# Two helices on the P19–G36 loop of a HIT domain protein

The target is a HIT domain-containing protein from Embleya, and the sequence shown may be one domain of it.

Target sequence: MPGSGGPGAVSDSCLFCRPGAPDNELVRTAPEIGAGCYVRRDNFPAFVGHVEIVPYRHVERLSDLTAQEWAGMGELLKFIADECFPEHCDTNAYNVGGNVGVPAGQSQPHAHLHVIPRRAGDVADPLGGIRAAFPNFAPHTW

The binder is a 65-residue minibinder.

Starting binder sequence: SRKEEVKELSKKLQEKIDQQAEAFREFKETVKAGYKPDDPLYQKRMKKIEALADEINKYIELIFQ

Here is the predicted structure of the unmutated complex.
């Protein structure tokens, strides 16, 4: 069972440790490169096509992923951008991000990377991207 | 070689993931149509997802053994 035996050892109750379960729709893997990661559909997508890249290993923080797991994250991001997003966004635009730690909004103690496709006009003003979510965002950030 | 074996298993794994995507689509349609968990069609569609999940995880175990 992927994810079992990692730090925290609570994989039975962890959503992300059960790829393909009814509440964890699996989309893609990259096992050929030894990645140990998979892509799943977000159950409460921010926009149509919102997916997450998740290590099989039960590890809480993105900073604790191995170099091989990070390489897998990169390969799966490329697959998503090249193969999955053309039908969900006009110009292959997306945001990529993770929430690490409870103060940053991490709700599941299993590392995951959000990949959210964007379309022209999906918000009134997309300037700043991820930074626009924060109260001190200043548009003069160059 | 092991590399070639992983490549073949990965192809089969992706085929099962693609099959499960269709099962999810059917299940989502069943839920949208108002079927409840006690309905035989709802249960049939859910069990198909679960059976494919078992096959998917079997391939994952073989790849990462």
């Amino acid at each position: 069972m992927p994810g079992s035996g990692g730090p925290g050892a609570v994989s039975d109750s962890c959503l992300f440790c059960r790829p393909g379960a009814p509440d964890n729709e699996l989309v893609r893997t990259a096992p050929e490169i030894g990645a140990g990661c998979y892509v799943r559909r977000d159950n409460f997508p921010a926009f149509v096509g919102h997916v997450e890249i998740v290590p099989y290993r039960h590890v809480e923080r993105l900073s604790d992923l191995t170099a091989q797991e990070w390489a897998g994250m990169g390969e799966l991001l490329k697959f998503i951008a090249d193969e999955c997003f053309p039908e969900h966004c006009d110009t292959n635009a997306y945001n990529v991000g993770g929430n690490v730690g409870v103060p940053a909004g991490q709700s599941q103690p299993h590392a995951h990377l959000h990949v959210i496709p964007r379309r022209a006009g999906d918000v009134a003003d997309p300037l700043g991207g991820i930074r626009a979510a924060f109260p001190n965002f200043a548009p003069h950030t160059w | 070689s092991r590399k070639e074996e992983v490549k073949e298993l990965s192809k089969k794994l992706q085929e099962k993931i693609d099959q499960q995507a269709e099962a999810f689509r059917e299940f989502k349609e069943t839920v949208k149509a108002g079927y409840k968990p006690d309905d035989p069609l709802y249960q049939k569609r859910m069990k198909k997802i679960e059976a494919l999940a078992d096959e998917i995880n079997k391939y994952i175990e073989l790849i990462f053994q």

## The site and the starting interface

The target surface is mostly loop. It runs from P19 through G36 and is joined by Y56 from another loop, with C17 in a helix and R41 in a strand at its margins. It mixes three kinds of chemistry: small or nonpolar residues (P19, G20, A21, P22, L26, V27, P31), charged ones (E25, R28, R41) and one aromatic ring, Y56.

The binder covers this surface with two helices. On helix 1, L13 and I17 lie against T29, L26 and V27 of the target, while S10 meets P31. The side chain of Q20 hydrogen-bonds to the backbone of G20, F24 rests on P22 and E25, and K28 forms a salt bridge with E25 despite sitting close to the like-charged R41. On helix 2, M46, I49 and E50 gather around P22, A53 meets G20, and the side chain of N57 hydrogen-bonds to the backbone of P19. Near the end of the helix, I60 contacts Y56, I63 contacts P31, and F64 contacts P31, G36 and Y56.

The structures and binding effects described here are plausible, but they are computed, not measured.

## Both helices around G20, P22 and Y56

Trial 1 makes the replacement Q20M on helix 1, and predicted binding is far weaker than for the starting design, which remains the running best. Q20 had both packed against the target's G20 and hydrogen-bonded to its backbone. The model does not settle on a placement for M20, so its new contacts cannot be read. A likely reason is polarity: methionine is of similar length but has no amide to replace that hydrogen bond.

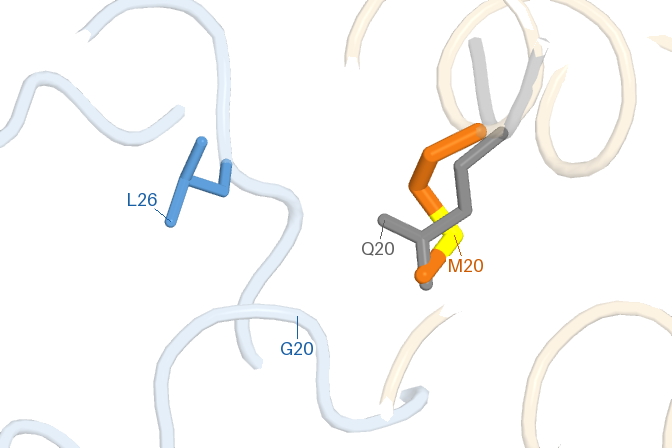
Q20M, with the old side chain in gray, the new one in orange and target residues G20 and L26 in blue; the variant is laid onto the earlier design's pose. Only one of the repeated predictions is pictured each time, with dashes for its possible hydrogen bonds; the discussion ignores those that don't recur across predictions.

Trial 2 makes two replacements on helix 2, I49L and E50F. The pair ranks lower in the prediction, and the starting design is kept. Both original residues sat against P22 of the target, and neither new side chain is placed with confidence. Because the two changes came together, the loss can't be assigned to either one, and the contacts offer no explanation.

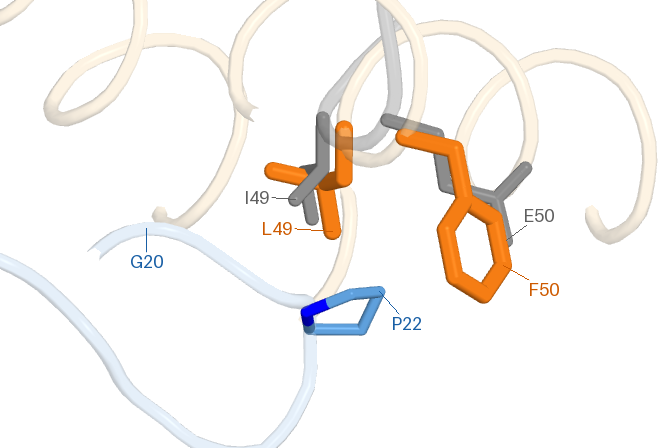
I49L and E50F, shown with target residues G20 and P22.

Trial 3 turns to the far end of helix 2 with I60Y, which falls far behind in the prediction. The starting design carries on. I60 had been in contact with Y56 of the target; Y60 has no reliable placement. Tyrosine is much bulkier than isoleucine, so crowding may be the problem.

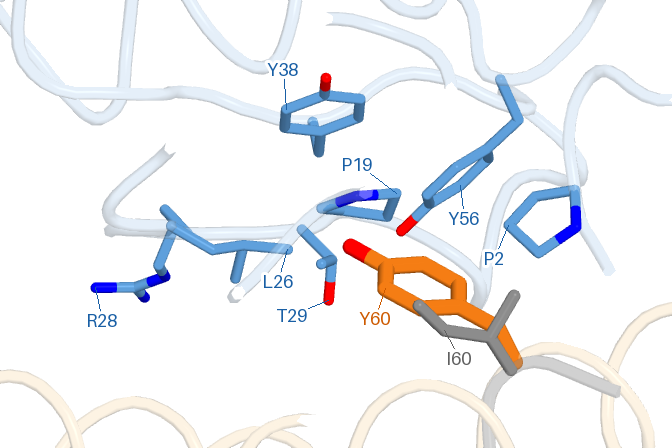
I60Y, laid onto the earlier design's pose, with target residues P2, P19, L26, R28, T29, Y38 and Y56.

Trial 4 returns to helix 1 with F24N. It brings a predicted loss, and the running best is unchanged. F24 had covered P22 and E25 of the target, whereas the position of N24 is uncertain. Asparagine is much smaller, so it probably covers less of this surface.

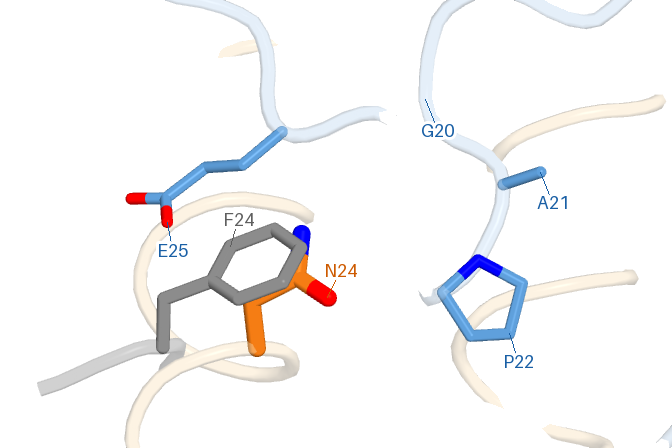
F24N, shown with target residues G20, A21, P22 and E25.

## Position 20 and the backbone of G20

Trial 5 makes the replacement Q20I, and the variant comes out behind the starting design in the prediction. It is not carried forward. The original side chain's hydrogen bond to the backbone of G20 is again at stake, and I20 is not confidently placed. Isoleucine is nonpolar and cannot make such a bond, which may account for the loss.

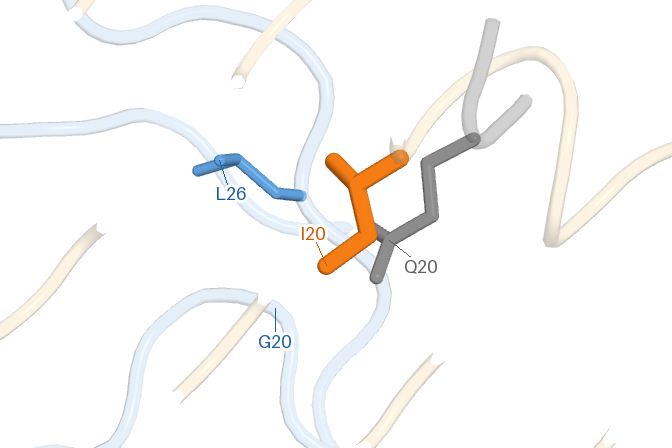
Q20I, shown with target residues G20 and L26.

Trial 6 makes the replacement Q20N at the same position. Predicted binding is far stronger, and this design becomes the running best. N20 does what Q20 did, packing on the target's G20 and hydrogen-bonding to its backbone through the side chain. Around it, I17 gains T29, F24 gains G20 and I49 gains the target's A21, while L13 gives up T29 and N57 loses its hydrogen bond to P19. Since the bond at G20 is present before and after, it cannot explain the gain by itself; the shorter side chain may simply fit better.

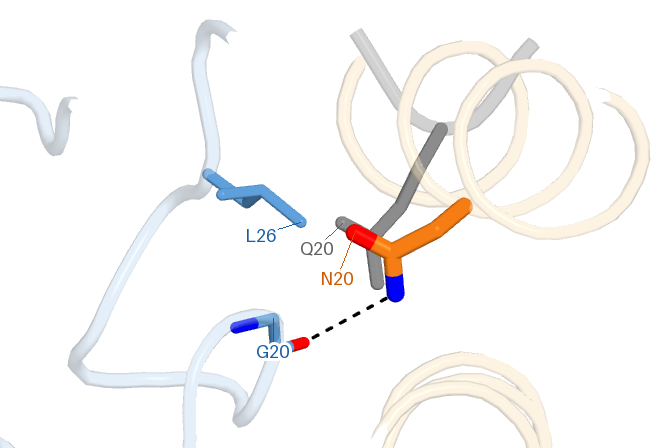
Q20N, shown with target residues G20 and L26.

## Position 21 beside L26 and R28

Trial 7 makes the replacement A21I on helix 1 of the binder. It ranks higher in the prediction and becomes the new running best. The binder's A21 had no steady contact with the target; I21 reaches L26 and R28. Nearby, D18 gains a salt bridge with R28. In exchange, L13 leaves P31, I17 leaves T29 and I49 leaves the target's A21. The larger nonpolar side chain probably helps by covering L26.

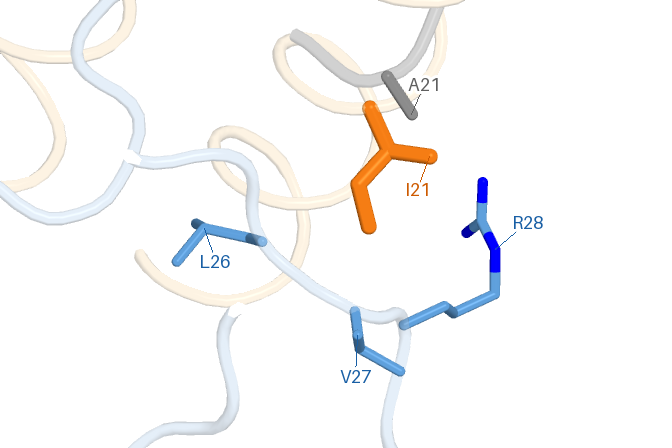
A21I on the binder, shown with target residues L26, V27 and R28.

Trial 8 keeps I21 and makes the replacement N20R next to it. There is a large predicted loss, so the running best stands. N20 had held its hydrogen bond to the backbone of G20 and packed on that residue, but R20 cannot be placed reliably. Arginine can also form hydrogen bonds, so its greater size or its charge is the more likely difficulty.

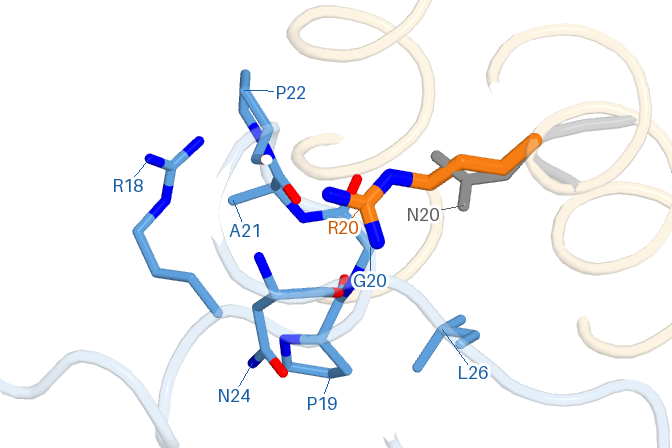
N20R, laid onto the earlier design's pose, with target residues R18, P19, G20, A21, P22, N24 and L26.

Trial 9 combines I21N on helix 1 with E50W on helix 2, and predicted binding is weaker. The running best does not change. N21 keeps only a marginal touch on L26 and loses R28. W50, by contrast, contacts R18, A21 and P22 of the target where E50 met P22 alone, and I49 regains A21. The pair therefore ranks lower even though helix 2 gains contacts. The poorer cover at L26 may contribute, but the trial does not separate the two changes.

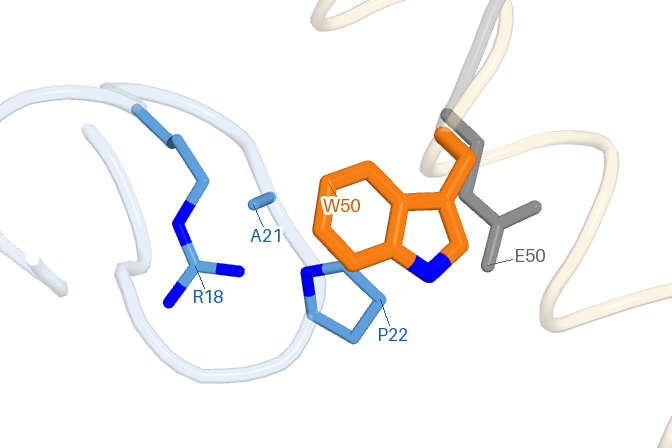
E50W, shown with target residues R18, A21 and P22.

## Positions 18, 24 and 21 along helix 1

Trial 10 combines D18S with F24H, and the result is a predicted loss against the running best, which is retained. S18 has no steady contact, so the salt bridge to R28 is gone. H24 stays against P22 and E25 and its side chain hydrogen-bonds to the backbone of G20 and A21, though it no longer packs on G20. On helix 2, F64 gains G34 and A53 loses the target's A21. Losing the negative charge opposite R28 is a plausible cause, but F24H changed at the same time and may share it.

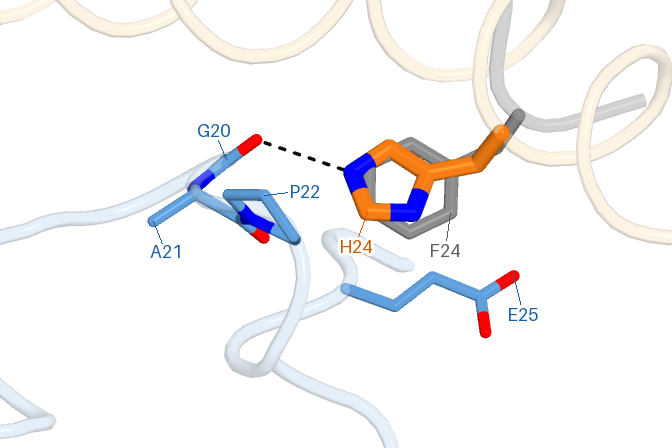
F24H, shown with target residues G20, A21, P22 and E25.

Trial 11 tests F24R alone, and predicted binding is about the same. With no clear gain, the running best keeps F24. R24 still packs on P22 and E25, and it exchanges the packing on G20 for side-chain hydrogen bonds to the backbone of G20, A21 and P22. K28 is also no longer close to R41. Arginine is long and positively charged, which may suit a place beside E25 well enough to make up for the lost aromatic ring.

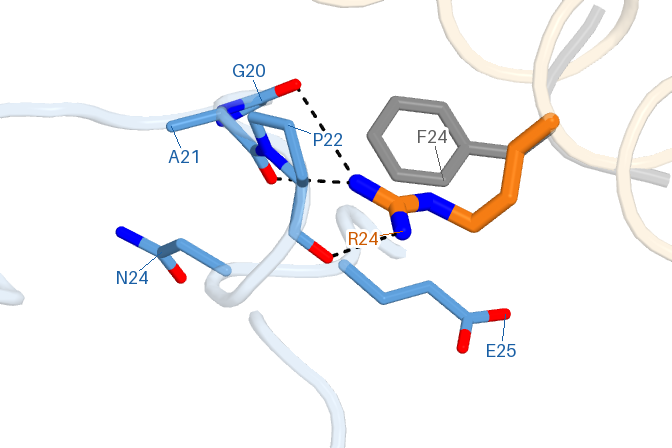
F24R, shown with target residues G20, A21, P22, N24 and E25.

Trial 12 makes the replacement D18E, and the variant ranks far lower in the prediction. D18 stays in the running best. The negative charge is kept, yet the salt bridge to R28 is not: E18 makes only slight contact with T29, and the whole predicted pose shifts. The longer side chain is the plain difference, so length seems to matter here as well as charge.

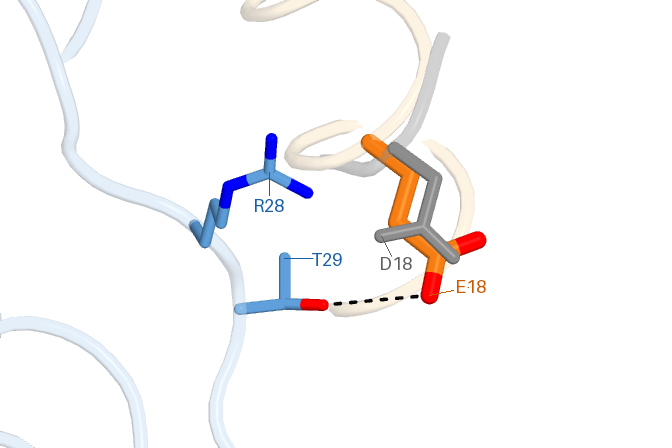
D18E, shown with target residues R28 and T29.

Trial 13 makes the replacement I21W, which comes out behind in the prediction and is set aside. I21 had covered L26 and R28, but W21 only grazes L26, while I49 picks up the target's A21. Tryptophan is nonpolar enough for this patch, so its bulk is the likelier obstacle.

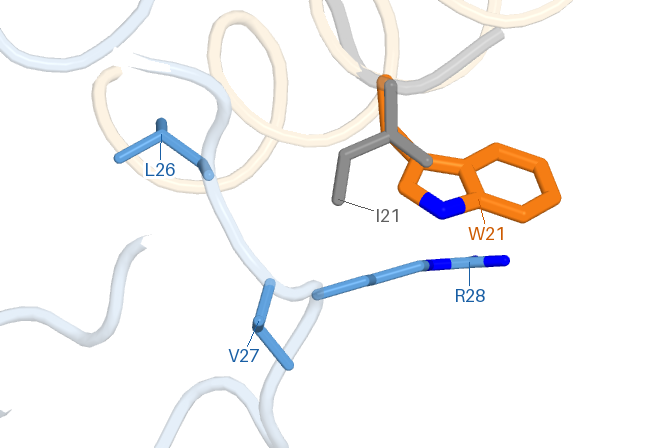
I21W, shown with target residues L26, V27 and R28.

## K28 between E25 and R41

Trial 14 makes the replacement K28T at the lower part of helix 1, and predicted binding is far weaker. The running best keeps its lysine. K28 had formed a salt bridge with E25 while lying near the like-charged R41; T28 has no confident placement. Threonine carries no charge, so the loss of attraction to E25 probably outweighs any relief from R41.

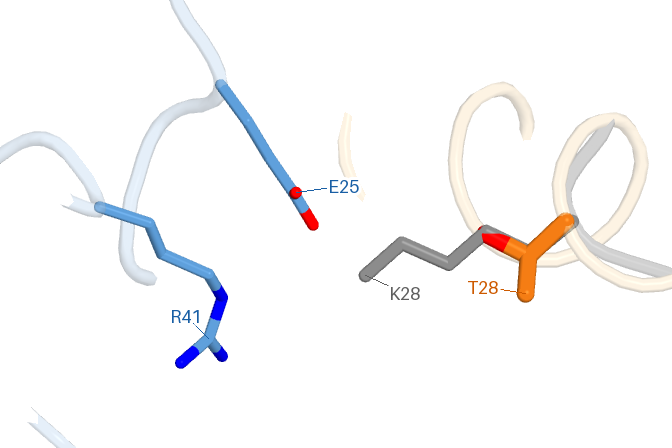
K28T, laid onto the earlier design's pose, with target residues E25 and R41.

## The end of helix 2 near P19, G36 and Y56

Trial 15 makes the replacement I56T, and there is a predicted loss, leaving the running best in place. I56 had made only light contact with P19 and L26, and T56 makes no steady contact at all, although N57 now packs on P19. Threonine is smaller and more polar, which may suit these nonpolar neighbors less well.

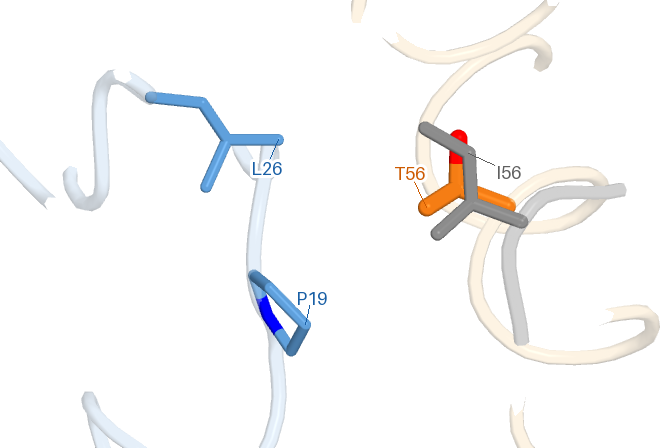
I56T, shown with target residues P19 and L26.

Trial 16 combines I60V and F64Y. The pair comes out ahead in the prediction and becomes the running best. V60 keeps Y56 but gives up the P19 contact that I60 had made, and I56 takes up P19 instead. Y64 packs on G36 and Y56 as F64 did, and its side chain adds a hydrogen bond to the backbone of G36. That added bond is a reasonable explanation, but neither replacement was tested alone.

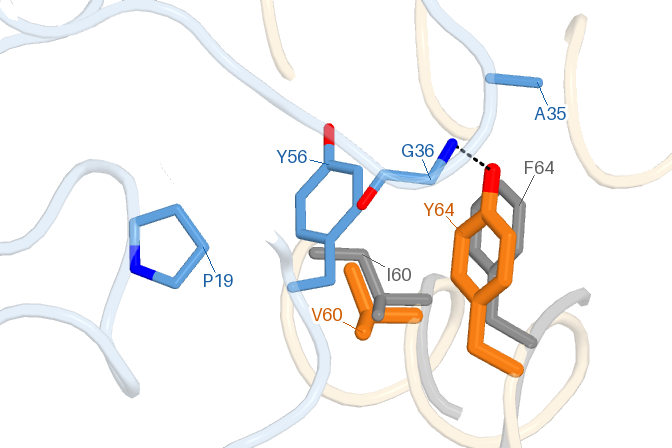
I60V and F64Y, shown with target residues P19, A35, G36 and Y56.

## The final design

The design from trial 16 is the overall best, and its predicted binding is far stronger than that of the starting design. It carries Q20N, A21I, I60V and F64Y.

Final binder sequence: SRKEEVKELSKKLQEKIDQNIEAFREFKETVKAGYKPDDPLYQKRMKKIEALADEINKYVELIYQ

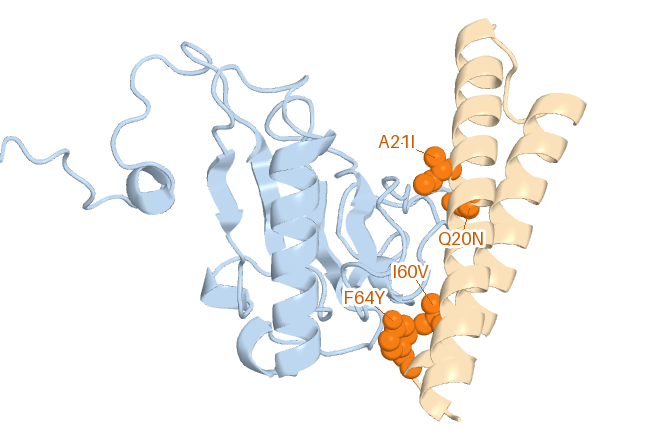
The whole final complex, with the target in pale blue, the binder in pale orange and the side chains that differ from the start as orange spheres.

## What this target wants from a binder

The predictions favor a short, polar side chain at position 20, facing the backbone of G20. Asparagine ranks well above glutamine, while methionine, isoleucine and arginine all fall behind. The ability to hydrogen-bond is therefore not enough; size appears to count too.

Next to it, position 21 favors a nonpolar side chain of middle size against L26 and R28. Isoleucine ranks above alanine, and tryptophan seems too large. Asparagine also did poorly there, but only alongside E50W.

Charge matters on either side of this patch. Position 18 favors aspartate opposite R28, since the longer glutamate loses the salt bridge; serine was tried only together with F24H. Position 28 favors a positive charge opposite E25, even with R41 nearby, and threonine is a poor substitute. Position 24 is more tolerant: phenylalanine and arginine rank about equally, so a large side chain over P22 and E25 appears to be enough, whereas asparagine is probably too small. Histidine remains unresolved because it came with D18S.

On helix 2, position 56 favors isoleucine over threonine near P19. Position 60, against Y56, does not favor tyrosine, and it accepts valine when position 64 is tyrosine, whose side chain can bond to the backbone of G36. How much each of those two changes adds is unknown. Around P22, the predictions give no support for placing a large aromatic at position 50, but both attempts included a second change, so that caution is tentative. L13, I17, M46 and A53 also line the final interface, but they were never varied, so their contacts show where they sit, not how much they matter.

The broader lesson is to match size and charge to each spot instead of adding bulk or counting contacts. W50 touched more of the target in a design that ranked lower, and N20 made the same direct contacts as Q20 in one that ranked far higher.